Biochemist: The target is an Hpt domain-containing protein from bacteria.

Target sequence: MAFGYQHPSTDGRWILSEVGMRDEHDSDGGPILSSFRDDPEMTELIDYFVKALPERIAALEEAWQAADVASLKRIAHQLKGSAVGFGFEAIGQAACELEAPLAEAPVGEDVVSGIEAQFRRLVDLCSRAAMDAS

Starting minibinder: MSEEARELLEKYVEAKLRIIEREELKDSKKSEKKIKKDIDKRLEELKKQLRYVLDDIFEEEVDEEEFLRLYNKVRGREIERLLRRLRRRRRR

Predicted starting complex, target first:
């Protein structure tokens, strides 16, 4: 099959990227906040998501070290949808960008060596997610 | 489905409905029928989001038929509560 880096898929994988492109996406290392941060109904839910992210990061790191493509793809797929739902569009976009090459990789190919930037971007954004700037 | 997953489903749907209600009530000219139609459309997208949330945070296989049954039950209950509030606000 085609390599995902240069031949983006047109299936539903890009829906989240259009939503998230207008928000904060610089990489200055500061905290990233939910787009629902000013909706008090979402406070407890955002907190729940943010507190679950360290486990997601650990799972991503473990899968990366093991070159476990199936686990990397599964975790990226889940974060792609869930992060947007909790208002973290940049995380959703990064998850989409990691998932795409994993989904398009030929069986038996070493896709992991070509996606390190996508992996580290996703981990970086997840590590910066916060309830507030402090 | 676990108790924690069920609680998340209910809290998430309730929170999103309150946000949707606030946004839809900004336009006081909309009829009740139009409001319900617009909310129904937004709730179909919410269903997709909720499935991802459950799969991600709980890391469990959620039976599709059970998920849909519970989602539709919660959706129906919360929409009815919303419509009752809208009718009370519009009565003298």
């Amino acid at each position: 099959m085609a390599f995902g880096y240069q031949h983006p898929s047109t299936d539903g994988r890009w829906i989240l990227s259009e939503v998230g492109m207008r928000d904060e996406h610089d990489s200055d290392g500061g905290p990233i906040l939910s787009s629902f941060r000013d909706d008090p109904e979402m406070t407890e839910l955002i907190d729940y998501f943010v507190k679950a992210l360290p486990e997601r990061i650990a799972a991503l790191e473990e899968a990366w070290q093991a070159a476990d493509v199936a686990s990397l793809k599964r975790i990226a797929h889940q974060l792609k949808g869930s992060a947007v739902g909790f208002g973290f569009e940049a995380i959703g976009q990064a998850a989409c960008e990691l998932e795409a090459p994993l989904a398009e990789a030929p069986v038996g190919e070493d896709v992991v060596s070509g996606i390190e930037a996508q992996f580290r971007r996703l981990v970086d954004l997840c590590s910066r997610a916060a309830m507030d700037a402090s | 489905m676990s108790e924690e997953a069920r609680e998340l489903l209910e809290k998430y749907v309730e929170a999103k409905l309150r946000i949707i209600e606030r946004e839809e009530l900004k336009d006081s000219k909309k009829s009740e029928k139009k409001i319900k139609k617009d909310i129904d459309k937004r709730l179909e997208e919410l269903k997709k989001q909720l499935r991802y949330v459950l799969d991600d945070i709980f890391e469990e296989e959620v039976d599709e038929e059970e998920f849909l049954r519970l989602y539709n039950k919660v959706r129906g209950r919360e929409i009815e509560r919303l419509l009752r509030r809208l009718r009370r606000r519009r009565r003298r």

The structures and binding effects discussed here are all computed, and would need experiments to confirm them.

Tell me whether Leu8Val/Ala15Leu affects how the binder holds the target.

Structural biologist: In the binder's first helix, Leu8 grazes target Leu45 and Ala15 rests against target Glu41. The swaps seem to matter: predicted binding weakens sharply, so the start remains the running best. No reliable pose emerges. Leucine may be too bulky at 15, but neither swap is tested alone.

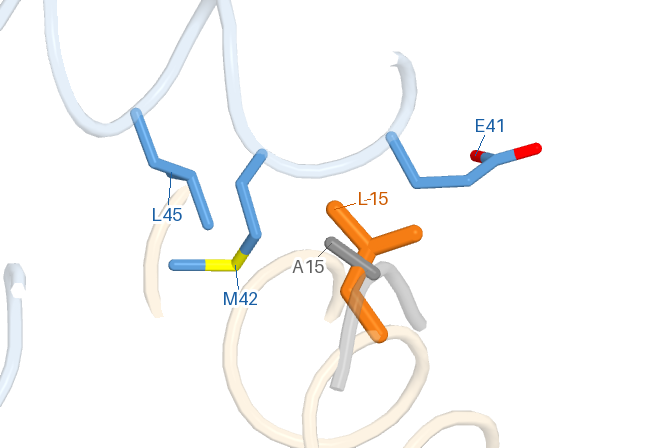
Ala15Leu near target Glu41, Met42 and Leu45, with the old side chain gray, the new one orange and target residues blue. Dashes in these pictures mark polar contacts in a single prediction; some don't hold up in repeat predictions, and the text doesn't count them.

Biochemist: Is the effect of Leu8Asn/Lys11Arg on affinity positive, negative or null?

Structural biologist: A turn beyond Leu8 and its light touch on target Leu45, binder Lys11 forms a salt bridge with target Glu44. The predicted effect is strongly negative, with no dependable pose. Arginine keeps the charge, so I suspect losing the hydrophobic leucine, which both variants so far replace.

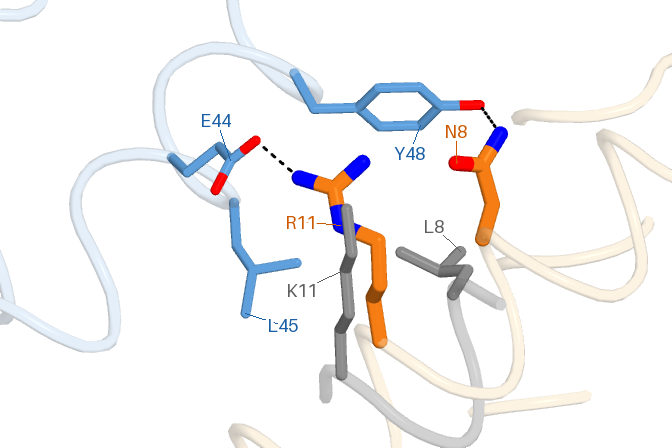
Leu8Asn/Lys11Arg beside target Glu44, Leu45 and Tyr48.

Biochemist: Should Asp56Gly be considered a gain-of-binding variant?

Structural biologist: Asp56, in the binder's second helix, pairs with target Arg56, touches Gln78 and hydrogen-bonds to Ser82. Yes, the variant gains predicted binding and becomes the running best. Glycine only brushes target Gln78, Leu79 and Ser82, and the binder shifts, bringing its Ile19 onto target Glu41 while losing some other contacts. Removing the side chain may allow a better overall fit, though the contacts alone don't explain the gain.

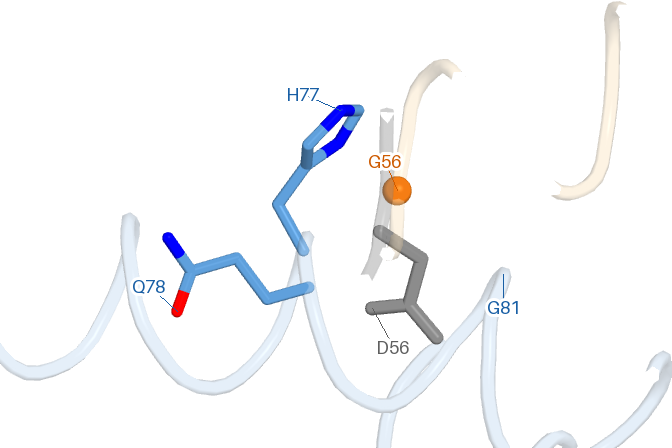
Asp56Gly near target His77, Gln78 and Gly81, with the old binder overlaid on the new pose.

Biochemist: Would Glu45Ile/Ile57Phe tighten or loosen the grip?

Structural biologist: Both sit in the binder's second helix, where Glu45 has no stable partner and Ile57 leans on target Phe86. Likely neither, by the prediction, so the running best stands. The new phenylalanine reaches target Tyr48, Phe49, Ala52 and Phe86, and its backbone bonds to target Arg56. More contact need not mean a better design.

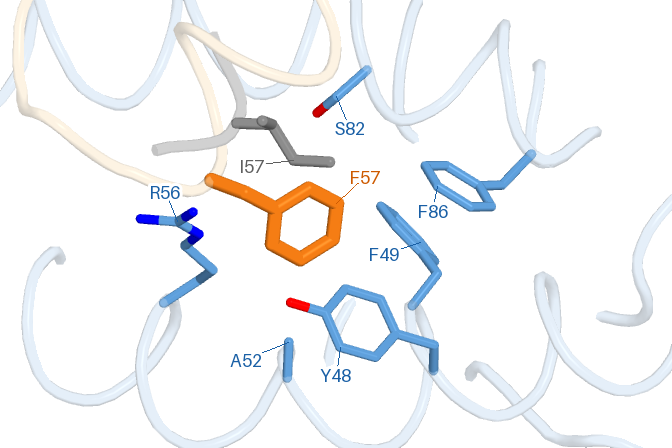
Ile57Phe among target Tyr48, Phe49, Ala52 and Phe86, with the old binder overlaid on the new pose.

Biochemist: What verdict would you give Tyr12Phe/Arg22Ile?

Structural biologist: Binder Tyr12 lies against target Met42, Leu45 and Phe86 and hydrogen-bonds to the Gly85 backbone. Binder Arg22 bridges target Asp39 and Glu41. Unfavourable: modelled binding falls steeply, leaving no trustworthy pose. Losing the hydroxyl and the positive charge together probably removes polar anchors from the first helix.

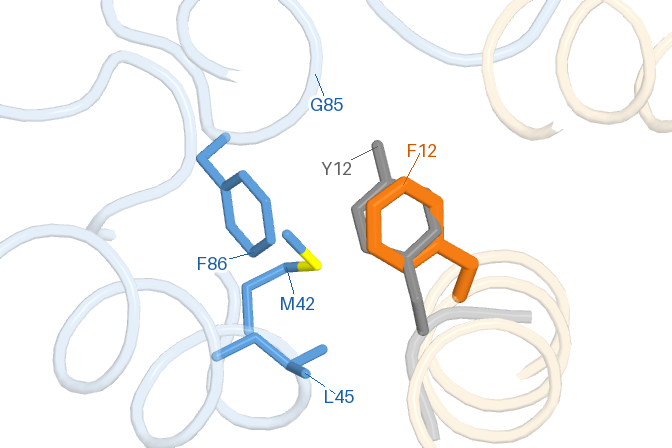
Tyr12Phe, placed on the earlier pose, near target Met42, Leu45, Gly85 and Phe86.

Biochemist: Does Glu45Ile alone affect binding?

Structural biologist: Binder Glu45 makes no lasting target contact, and the swap doesn't appear to change predicted binding. Isoleucine finds no steady partner either, which probably explains why. It isn't kept.

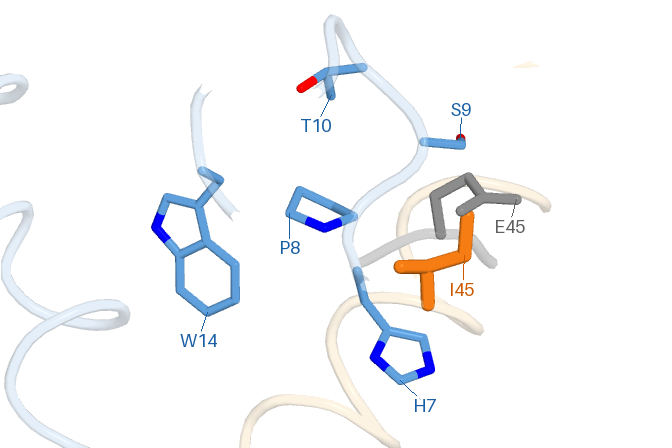
Glu45Ile with target His7, Pro8 and Trp14.

Biochemist: Is Tyr52His/Glu59Tyr positive, negative or null for affinity?

Structural biologist: Binder Tyr52, in the second helix, skims target Lys80 and Gly81, while Glu59, in the following loop, skims target Gln78. Null, as computed, so neither swap is carried forward. Histidine stays at the fringe, by target Gly81 and Ser82. The new tyrosine touches and hydrogen-bonds to target Arg56, without a net benefit for the pair.

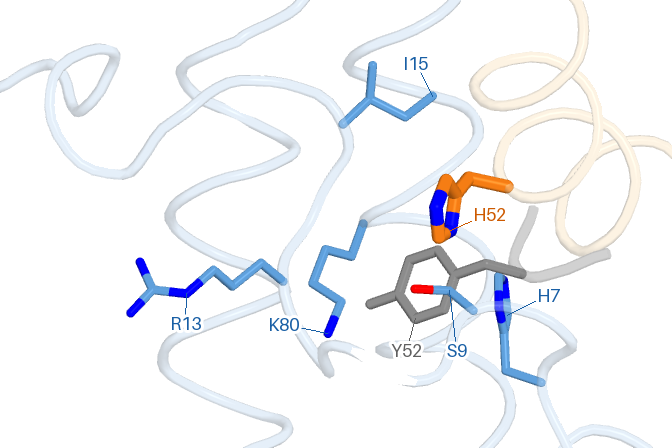
Tyr52His with target Arg13, Ile15 and Lys80.

Biochemist: Does Val53Ile/Gly56Asp count as a gain-of-binding variant?

Structural biologist: Binder Val53 lightly touches target Gly81, Ser82 and Gly85, as binder Gly56 does Gln78, Leu79 and Ser82. No, it loses predicted binding. Isoleucine presses on target Ser82, Gly85 and Phe86, and aspartate regains its salt bridge to target Arg56, but binder Tyr12 loses target Phe86. Extra bulk on the second helix may compromise how the first sits.

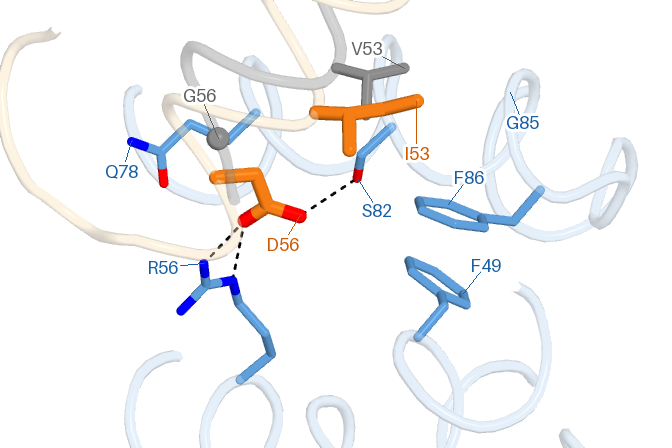
Val53Ile/Gly56Asp near target Arg56, Ser82 and Phe86, with the old binder overlaid on the new pose.

Biochemist: Would Lys16Met/Glu59Gly tighten or loosen the hold?

Structural biologist: Binder Lys16 contacts target Met42, and binder Glu59 just reaches target Gln78. Tighten it, the prediction says, making this the running best. The pose shifts and methionine nestles among target Trp14, Phe36 and Met42, while glycine stays marginal. That hydrophobic patch plausibly prefers an uncharged, flexible chain, although either swap could contribute.

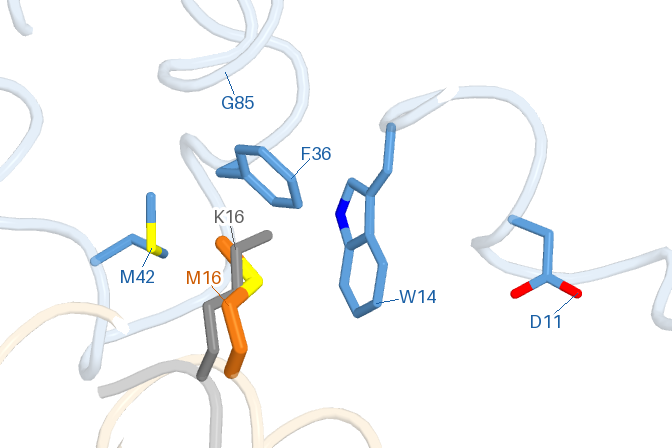
Lys16Met beside target Trp14, Phe36 and Met42.

Biochemist: What is your verdict on Glu4Asp/Arg22Glu?

Structural biologist: Binder Glu4, early in the first helix, hydrogen-bonds to target Tyr48, and binder Arg22 pairs with target Asp39 and Glu41. Unfavourable: expected binding drops heavily. The binder moves, and neither new residue holds a contact. Aspartate may be too short, and glutamate is probably repelled by the acidic pair.

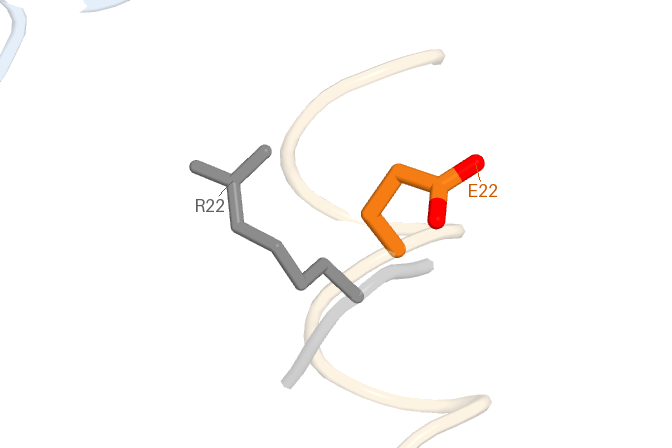
Arg22Glu, with the old binder overlaid on the new pose and no target residue near enough to draw.

Biochemist: Tell me whether Ala15Arg/Met16Leu changes binding.

Structural biologist: Binder Ala15 meets target Glu41, and binder Met16 occupies the target's Trp14, Phe36 and Met42 patch. It seems to: predicted binding is much weaker, with no credible pose. Arginine might have paired with the glutamate, but both variants enlarging position 15 fare badly, suggesting little room. Branched leucine may also fit the patch poorly.

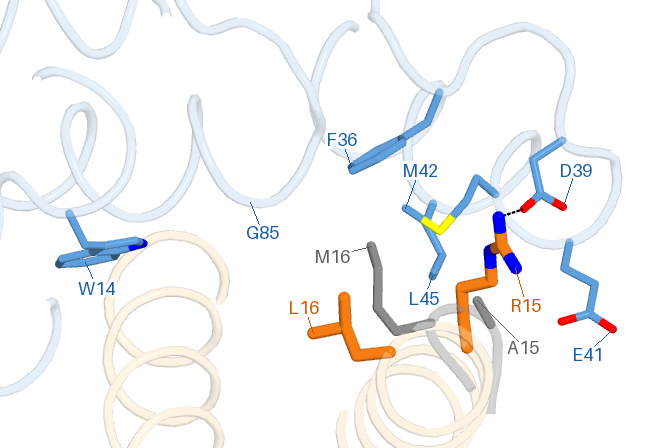
Ala15Arg/Met16Leu near target Trp14, Phe36, Glu41 and Met42.

Biochemist: Is the effect of Met16Lys/Gly56Ala positive, negative or null?

Structural biologist: Binder Met16 fills that same patch, and the backbone of binder Gly56 now bonds to target Arg56. Strongly negative, in the model. In a shifted pose, lysine keeps only target Met42, and alanine grazes target Gln78 and Ser82. Lost aromatic contacts are a likely cause, though the added methyl may also cost something.

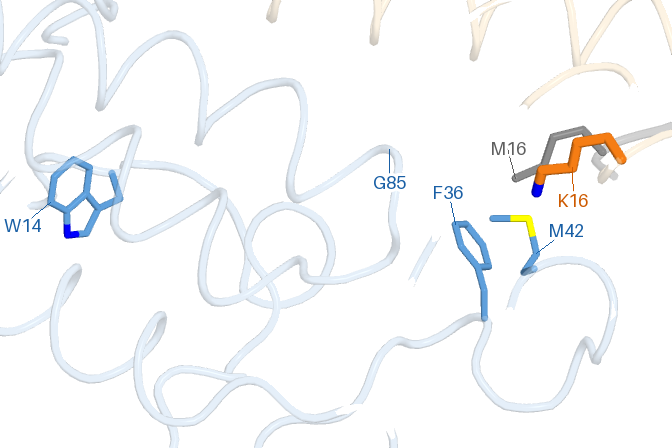
Met16Lys beside target Trp14, Phe36 and Met42.

Biochemist: Would you call Arg22Met/Asp55Gly a gain-of-binding variant?

Structural biologist: Binder Arg22 holds target Asp39 and Glu41, while binder Asp55, in the second helix, hardly reaches target Gln78. No, it loses a great deal of predicted binding. Methionine merely brushes the acids, glycine remains peripheral, and binder Met16 slips off target Trp14 as the pose changes. Every variant replacing Arg22 suffers, which points to its charge, though each carries a second swap.

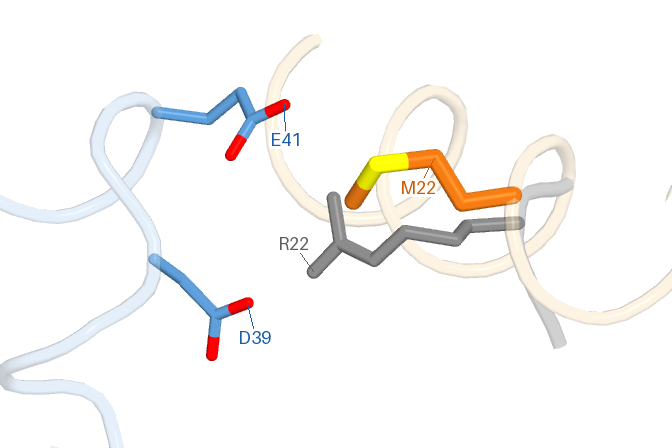
Arg22Met near target Asp39 and Glu41, with the old binder overlaid on the new pose.

Biochemist: Would Glu24Arg/Glu45Phe make the grip tighter or looser?

Structural biologist: Binder Glu24, in the first helix, has no regular partner, and binder Glu45 now touches target Ile15. Tighter, as modelled, and this becomes the running best. Arginine just reaches target Glu18, and phenylalanine target Trp14. Better charge matching and a more hydrophobic surface may help, but such faint contacts explain little.

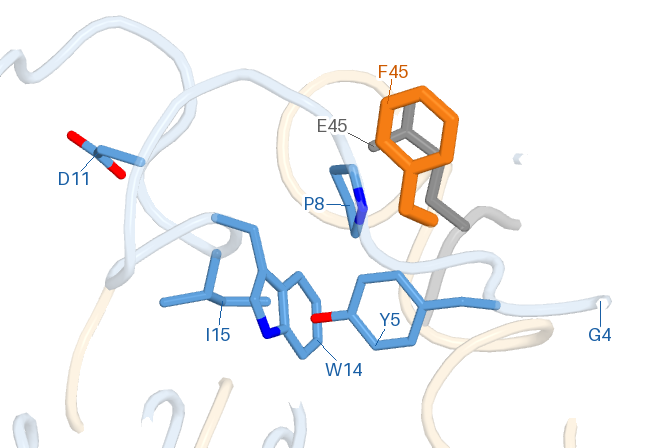
Glu45Phe with target Tyr5, Trp14 and Ile15.

Biochemist: How would you judge Phe45Ile/Tyr52Lys?

Structural biologist: Binder Phe45 skims target Trp14, and binder Tyr52 rests on target Gly81. Favourable: predicted binding rises, and both swaps join the running best. Isoleucine settles against that tryptophan, while lysine keeps the glycine contact. Isoleucine at 45 makes no difference in the earlier design, so any benefit here probably depends on the intervening changes. Lysine could also be responsible.

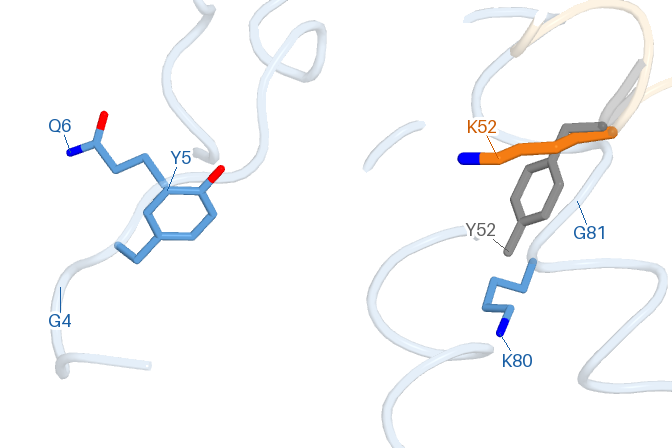
Tyr52Lys near target Lys80 and Gly81.

Biochemist: Tell me whether Leu43Ala/Ile57Phe affects binding.

Structural biologist: In the binder's second helix, Leu43 has no consistent target contact, and Ile57 sits against target Tyr48, Ser82 and Phe86. It seems to: computed binding weakens. Phenylalanine keeps target Ser82 and Phe86 but loses Tyr48, and contacts elsewhere rearrange. The earlier variant containing Ile57Phe is neutral, so either the ring suits this pose less well or alanine weakens the binder's own packing.

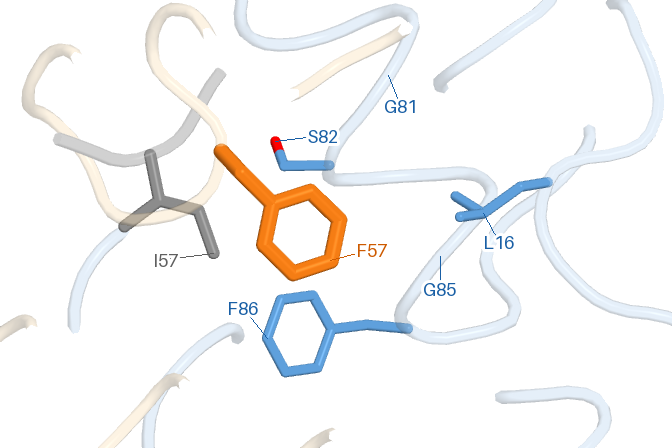
Ile57Phe near target Ser82, Gly85 and Phe86, with the old binder overlaid on the new pose.

Biochemist: Which design is best overall?

Structural biologist: The one carrying Lys16Met/Glu24Arg/Glu45Ile/Tyr52Lys/Asp56Gly/Glu59Gly. It is predicted to bind far better than the start, with a confidently modelled interface.

Its sequence: MSEEARELLEKYVEAMLRIIERERLKDSKKSEKKIKKDIDKRLEILKKQLRKVLDGIFGEEVDEEEFLRLYNKVRGREIERLLRRLRRRRRR

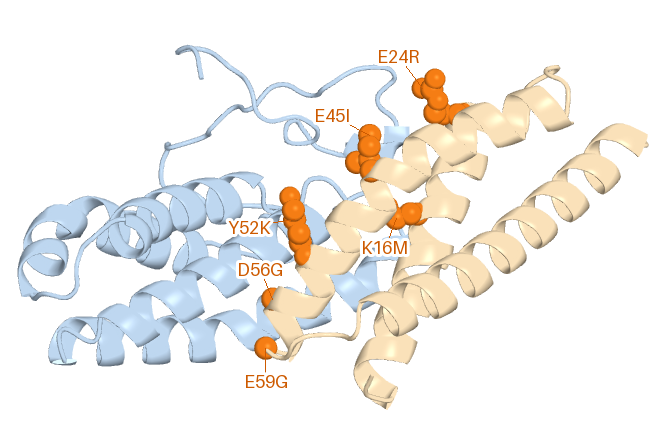
The final complex, with the target pale blue, the binder pale orange and side chains differing from the start as orange spheres.

Biochemist: What does this target want from a binder?

Structural biologist: On the binder's first helix, the predictions favour positive charges facing acids: Lys11 at target Glu44, and Arg22 at target Asp39 and Glu41. Between them, they favour tyrosine at 12 bonding to the target's Gly85 backbone, a small residue at 15, and methionine at 16 against target Trp14, Ile15, Phe36 and Met42.

On the second helix, they favour glycine at 56 and moderately sized hydrophobic side chains: binder Ile45 on target Trp14, and binder Val53 and Ile57 around target Phe86. They argue against replacing binder Leu8, enlarging 15 or 56, putting a charge at 16, or removing the positive charge at 22. Most of these preferences are inferred from paired swaps, and only Asp56Gly shows a predicted gain on its own.